# Designing a minibinder against a Bacillales DUF4288 protein

The target was a DUF4288 domain-containing protein from Bacillales, or possibly a single domain of it. Its site combined one face of a helix with neighbouring strands and loops.

Target sequence: MRWEEVREQFPNEWIVCEALKSRSEEGYWLVDEVAVIDRFDDSAVAMKRYYELHREQPYREYGFFHTSREKLELREKWAGVRGPR

The starting design, a helical minibinder of 94 residues: SDEDLERFVELASELKKAKKEGKSDEEILSLFKQAFTAGYSIFKKYGDERGEDQLVEAFADQADSLPPELSKKAKKFMLENADDKKNVYDIINR

The predicted pose of the binder on its target:
């Protein structure tokens, strides 16, 4: 689902998801489409669920975001220089 | 660990309850600090940069739900305890 569609279907909820379409651009992780895994009304419960998923499969691009966010953008930190993607 | 996660969720639940029950500003701020520290240390320990940023954003939102002076103190604590102060500053001020 595109993030805009998730916001329309599940307003005012915490979404635990996997990024289906994302890119790294100028030091930001930009997520355009997600697979919704779970929905919660509490950020700490969503974070716990995210941590459990991430701990088991740390290479998968999981996230937890509130649907009040218009865009999914996270600053990335890395040890080296990244080229354009 | 599972124990660290359970402690974090418990602290976050106590913070939510304290806000709902109208507890003192000192008690609310104390719980905010404890919950943030517990959550922040979990993601830092595992080196989960994206999880760390998402946690900081969630706590910035929690701070925004507080009365202005209490929100200011909560955000100050987050910034003082951040490894990457610019990143936390940018999130808090979005």
């Amino acid at each position: 689902m595109r993030w805009e569609e998730v916001r329309e279907q599940f307003p005012n909820e915490w979404i635990v998801c996997e990024a289906l379409k994302s890119r790294s651009e100028e030091g930001y992780w930009l997520v355009d489409e997600v697979a919704v895994i779970d929905r919660f009304d509490d950020s700490a419960v969503a974070m716990k669920r995210y941590y459990e998923l991430h701990r088991e499969q740390p290479y998968r691009e999981y996230g937890f975001f509130h649907t009040s966010r218009e865009k999914l953008e996270l600053r990335e930190k890395w040890a080296g220089v990244r080229g354009p993607r | 660990s599972d124990e660290d996660l359970e402690r974090f969720v418990e602290l976050a639940s106590e913070l939510k309850k304290a806000k709902k029950e109208g507890k003192s500003d000192e008690e609310i701020l104390s719980l905010f600090k404890q919950a943030f520290t517990a959550g922040y240390s979990i993601f830092k320990k595992y080196g989960d940069e994206r999880g760390e940023d998402q946690l900081v954003e969630a706590f910035a939102d929690q701070a925004d739900s507080l009365p202005p002076e209490l929100s200011k103190k909560a955000k100050k604590f987050m910034l003082e305890n951040a490894d990457d102060k610019k990143n936390v500053y940018d999130i808090i001020n979005r």

The target's helix presented A44, M47, K48, Y50, Y51, H54 and R55. Its strands added the aromatic W14, W29, F64 and F65, while R69, R75 and K77 supplied further positive charge. All structures and binding outcomes here were computed, and none was measured.

## 1. E49->G

With E49->G, the binder was predicted to hold the target about as strongly as the starting design did. The helix 3 glutamate had only grazed target R75, K77 and W78, and glycine still brushed K77, so there was apparently little to lose. The starting design was retained.

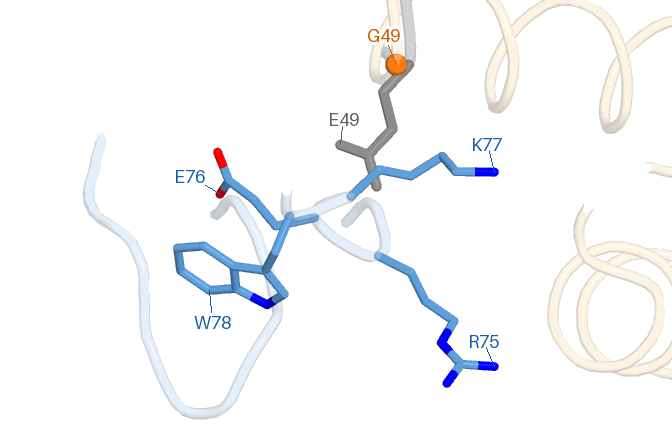
Binder E49->G, with the old side chain in gray, the new residue in orange and target R75, E76, K77 and W78 in blue. Only one of the repeated predictions is pictured each time, with dashes for its possible hydrogen bonds; some don't hold up in repeat predictions, and the text doesn't count them.

## 2. R94->V

In the R94->V mutant, modelled binding was about as strong as before. The binder's terminal arginine had sat near the like charge of target R69. Valine removed that pairing but found no steady contact, and it was not kept.

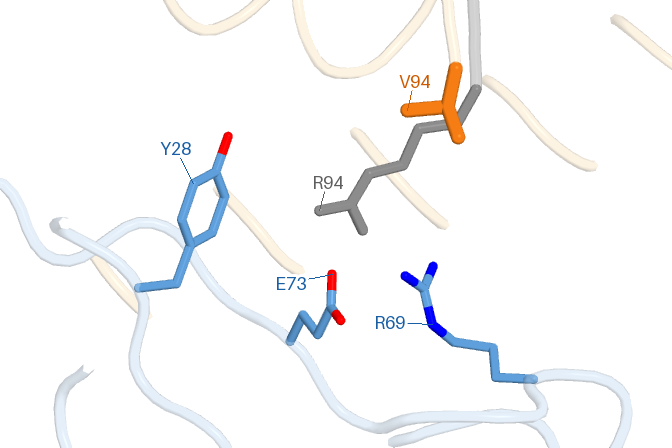
Binder R94->V with target Y28, R69 and E73.

## 3. V9->K

Set against the starting design, V9->K was predicted to bind worse and was dropped. Binder V9, on helix 1, had rested against target K48. The mutant could not be placed confidently on the target, so the cause is an inference: a lysine here would probably repel K48 and give up a compact nonpolar contact.

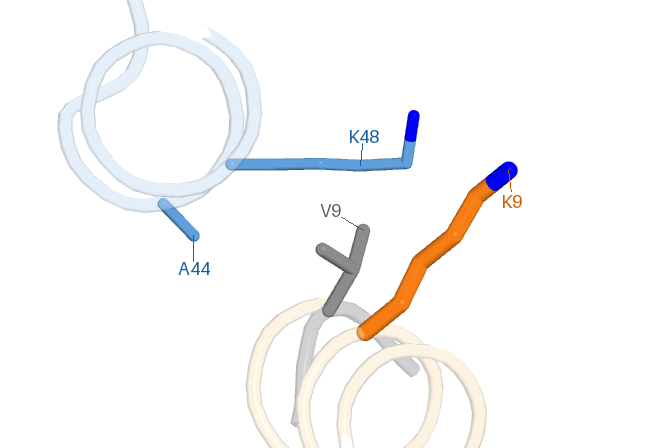
Binder V9->K, laid onto the earlier design's pose, with target A44 and K48.

## 4. L55->Y

The model suggested that L55->Y made little difference to recognition of the target. Leucine and tyrosine both lay against target M47 from helix 3. There seemed to be room for the ring, but it gained no new partner, and leucine stayed.

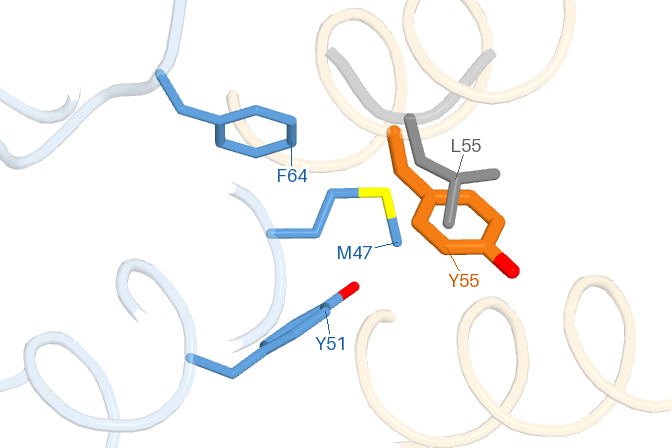
Binder L55->Y with target M47, Y51 and F64.

## 5. D2->W

D2->W rendered the binder less potent in the prediction and was discarded. The aspartate, at the start of helix 1, had formed a salt bridge with target R55, and the mutant had no reliable bound arrangement. Losing the charge pair is a plausible cause, though the bulk of the indole may also have mattered.

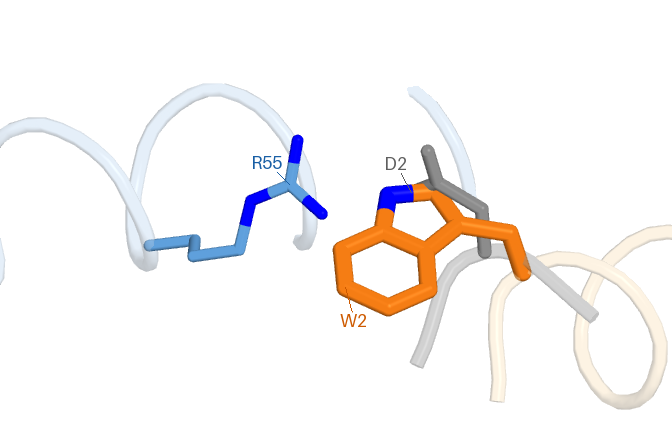
Binder D2->W with target R55.

## 6. R94->H

Given R94->H, the binder was expected to bind about as well as the starting design, which remained the best design so far. Histidine relieved the like-charge approach to target R69 without settling on a partner. Elsewhere, binder D84 lost its salt bridge to target K77, at no evident net cost.

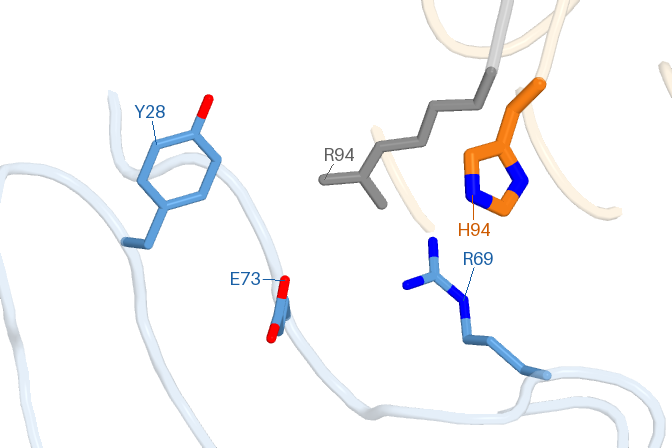
Binder R94->H with target Y28, R69 and E73.

## 7. D48->Y

In the D48->Y mutant, computed binding was essentially unchanged. The loop aspartate had hydrogen-bonded to target Y50 and touched both Y50 and H54, whereas tyrosine packed against and hydrogen-bonded to H54 alone. The binder also shifted: its L5 traded target K48 for R55, its F8 traded A44 for Y51, its K16 settled against D42, and its Y46 left Y51. Gains and losses may have cancelled, and aspartate was retained.

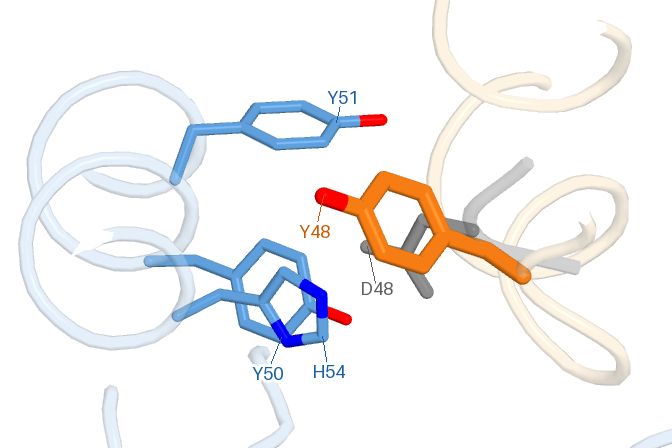
Binder D48->Y with target Y50, Y51 and H54.

## 8. Q54->F

Compared with the starting design, Q54->F came out equivalent in predicted binding. The helix 3 glutamine had lain across target G63, F64, F65 and L74, hydrogen-bonding to the backbone of F64. Phenylalanine kept the packing and reached target W29 and Y50, while binder Y46 engaged target H54. The added contacts perhaps only repaid the lost hydrogen bond, and the replacement was not kept.

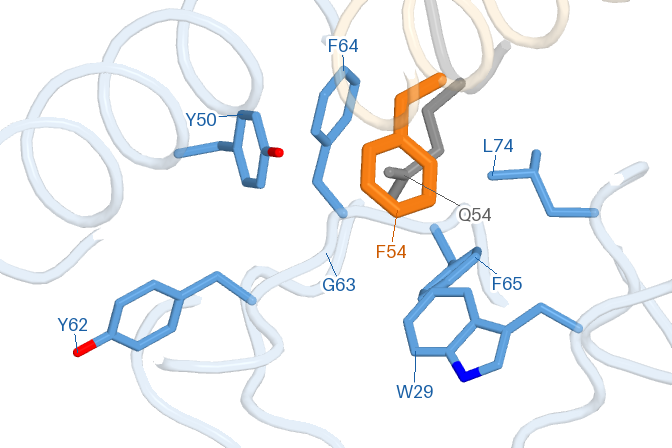
Binder Q54->F with target W29, Y50, Y62, G63, F64, F65 and L74.

## 9. A58->G

According to the model, A58->G left recognition about where it was. Alanine on helix 3 had leaned on target W14, while glycine merely skimmed W14 and S43. Among other adjustments, binder D84 moved its salt bridge from target K77 to R75. The methyl group seemed to contribute little, though alanine remained in place.

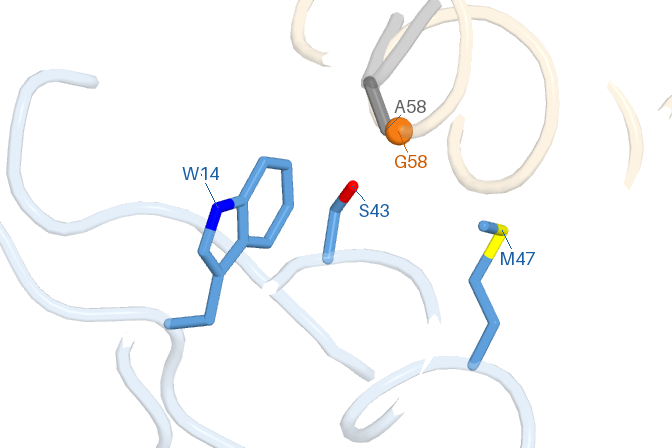
Binder A58->G with target W14, S43 and M47.

## 10. R94->G

R94->G made the binder neither more nor less potent in the calculation and was set aside. Glycine had no lasting target contact, and the bridge from binder D84 to target K77 again disappeared. With valine, histidine and glycine all neutral here, the arginine's proximity to target R69 was probably a minor matter.

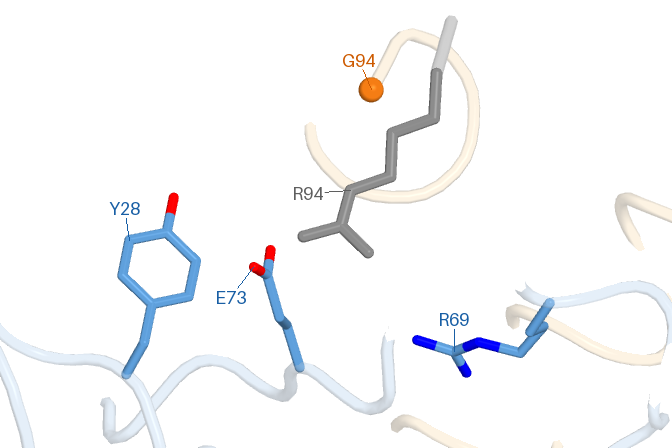
Binder R94->G with target Y28, R69 and E73.

## 11. N87->R

Carrying N87->R, the binder was predicted to bind about as strongly as before. The helix 5 asparagine had scarcely reached target R75 and K77. Arginine was long enough to lie against R75 but brought a like charge with it, which may have offset the packing. It was not carried forward.

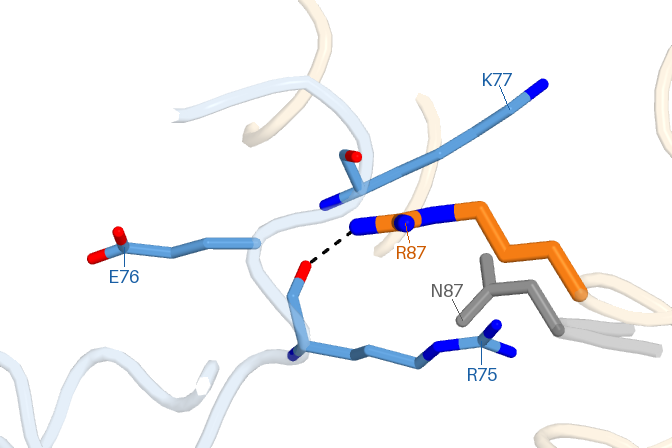
Binder N87->R with target R75, E76 and K77.

## 12. L5->V

In the L5->V mutant, predicted affinity roughly matched that of the starting design. Valine met target K48 and Y51 from helix 1 just as leucine had. The shorter side chain was evidently tolerated but offered no advantage, and it was not adopted.

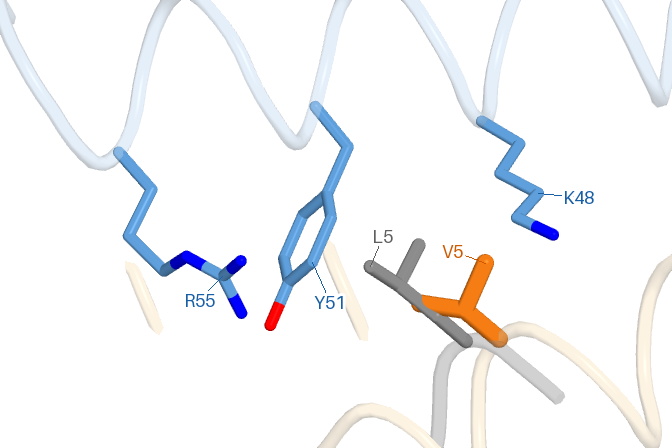
Binder L5->V with target K48, Y51 and R55.

## 13. L5->M

Against the starting design, L5->M gave better predicted binding and became the best design so far. Methionine touched the same target residues, K48 and Y51, so its partners alone do not explain the gain. Its flexible, unbranched chain may have fitted them better than leucine or valine. Elsewhere, binder Y46 gained packing and hydrogen bonds with target H54, and binder K86 no longer sat close to target R75.

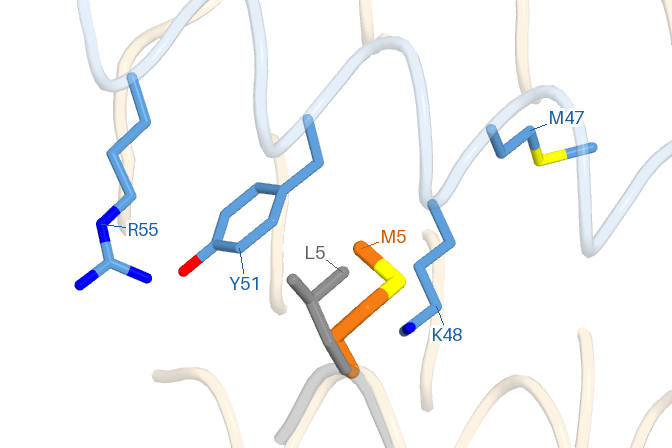
Binder L5->M with target M47, K48, Y51 and R55.

## 14. Y46->E

The model suggested that Y46->E, added to the M5 design, enhanced recognition, and it was kept. The helix 2 tyrosine had packed against target H54 and R55, hydrogen-bonding to both backbones and to the H54 side chain. Glutamate gave all this up and rested on target Y51, so the contacts do not account for the improvement. An acid may suit a helix bearing K48 and R55, although it formed no salt bridge.

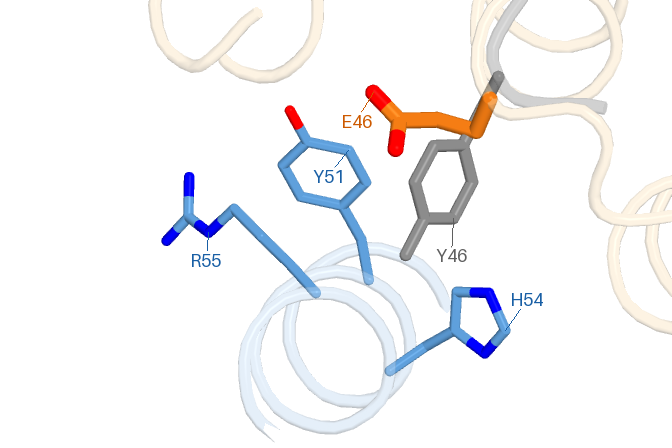
Binder Y46->E with target Y51, H54 and R55.

## 15. K86->E

K86->E left the binder's predicted potency level with the best design so far. In that design, K86 on helix 5 was again near target R75. Glutamate removed the like charge but only grazed the arginine, while binder D84 gained a salt bridge to target K77. Together these brought no clear benefit, and lysine stayed.

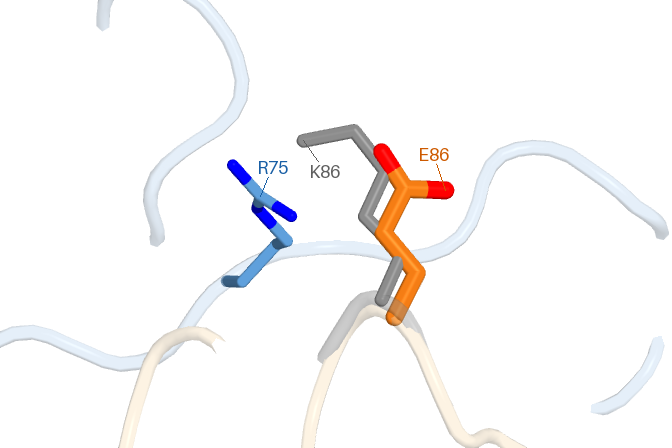
Binder K86->E with target R75.

## 16. D61->E

With D61->E, the binder was expected to bind about as tightly as the best design so far. The helix 3 aspartate had no stable partner, and the longer glutamate only just reached target W14, H66 and R69. The position seemed too peripheral for so modest a change to count, and it was not kept.

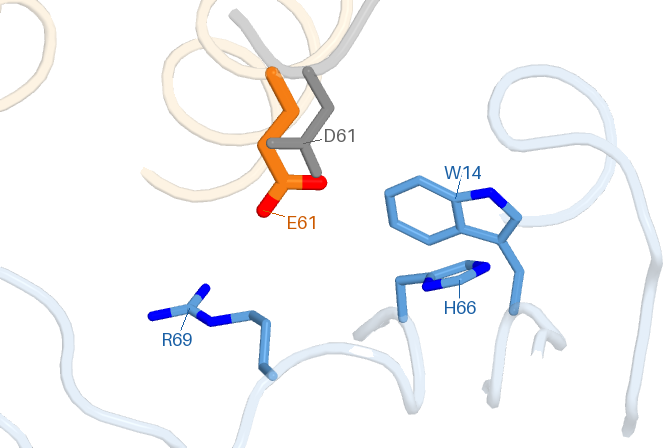
Binder D61->E with target W14, H66 and R69.

## 17. N87->L

In the N87->L mutant, modelled binding was stronger than in the best design so far, and leucine was carried forward. Where asparagine had hardly met target R75 and K77, leucine lay along R75, E76 and K77, and binder I91 also closed onto R75. Those charged residues have aliphatic stems, which leucine could plausibly cover without the repulsion that arginine had brought to this position.

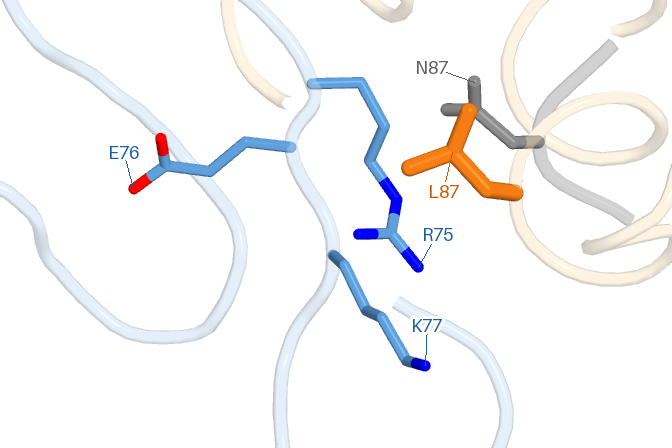
Binder N87->L with target R75, E76 and K77.

## 18. A58->V

Relative to the L87 design, A58->V was predicted to bind better and was adopted. Alanine by now made only glancing contact with target W14 and M47, whereas valine nestled against W14, M47 and F64. This suggests an underfilled hydrophobic recess, which would also explain why trimming alanine to glycine had changed so little.

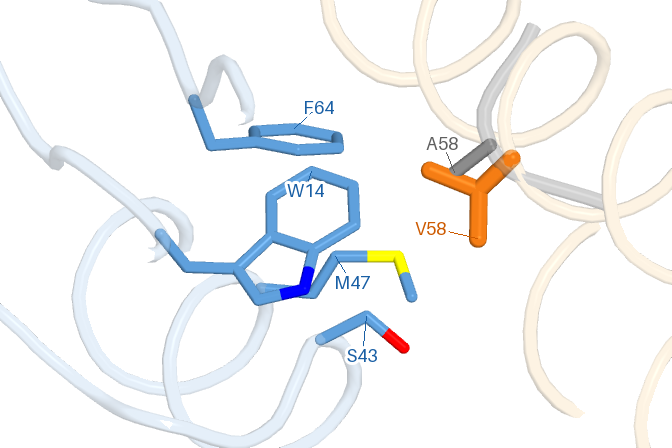
Binder A58->V with target W14, S43, M47 and F64.

## 19. K86->E

K86->E, now tried alongside L87 and V58, rendered the binder no more and no less potent in the model. Lysine had remained near target R75, and glutamate made no persistent contact, although binder E57 gained a hydrogen bond to the R75 backbone. The like-charge pairing again appeared inexpensive, and the replacement was left out.

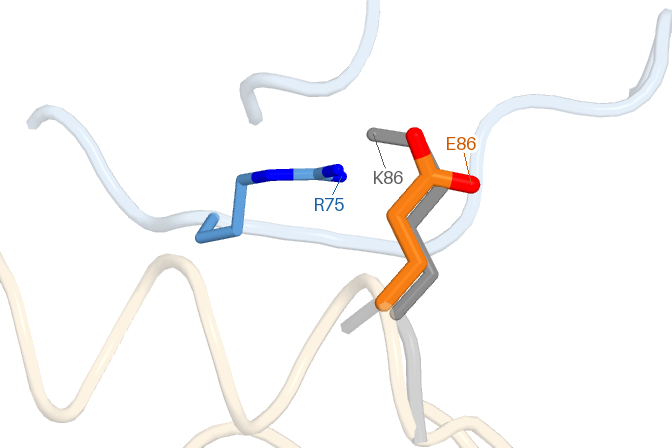
Binder K86->E shown with target R75.

## The final design and what the target wants

The best design overall was mutant 18, combining L5->M, Y46->E, N87->L and A58->V. It was predicted to bind far better than the start, with a confidently modelled interface.

Final sequence: SDEDMERFVELASELKKAKKEGKSDEEILSLFKQAFTAGYSIFKKEGDERGEDQLVEVFADQADSLPPELSKKAKKFMLENADDKKLVYDIINR

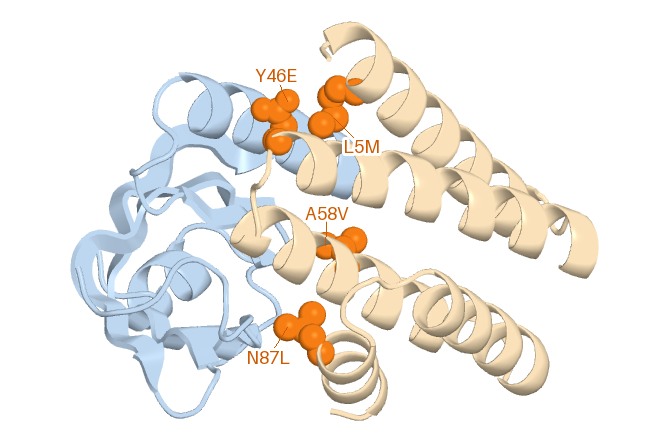
The final complex, with the target in pale blue, the binder in pale orange and side chains that differ from the start as orange spheres.

The predictions favored nonpolar cover for the target's helix. Binder M5, F8, V9, I42, F43 and L55 together covered target A44, M47, K48, Y50 and Y51, with methionine preferred at position 5. Valine at binder position 58 suited the patch formed by target W14, M47 and F64, and leucine at 87 suited target R75 through K77. At binder position 46, glutamate was favored over tyrosine, for reasons the contacts left unclear.

Polar contacts accompanied this packing. Binder D2, E6, E52, E57 and D90 paired with target R55, K48, K77, R69 and R75, respectively, while binder K16 met target D42 and binder R50 met target E61 and E76. Most of these pairs went untested. Binder D48 and Q54 hydrogen-bonded to target Y50 and the F64 backbone, though aromatic replacements did about as well.

The predictions argued against a lysine at binder position 9, beside target K48, and against trading the acid at position 2 for tryptophan. Removing like charges at binder positions 86 and 94 brought no clear return. Predicted binding gained more where a side chain that scarcely reached the target gave way to a nonpolar one that fitted against it.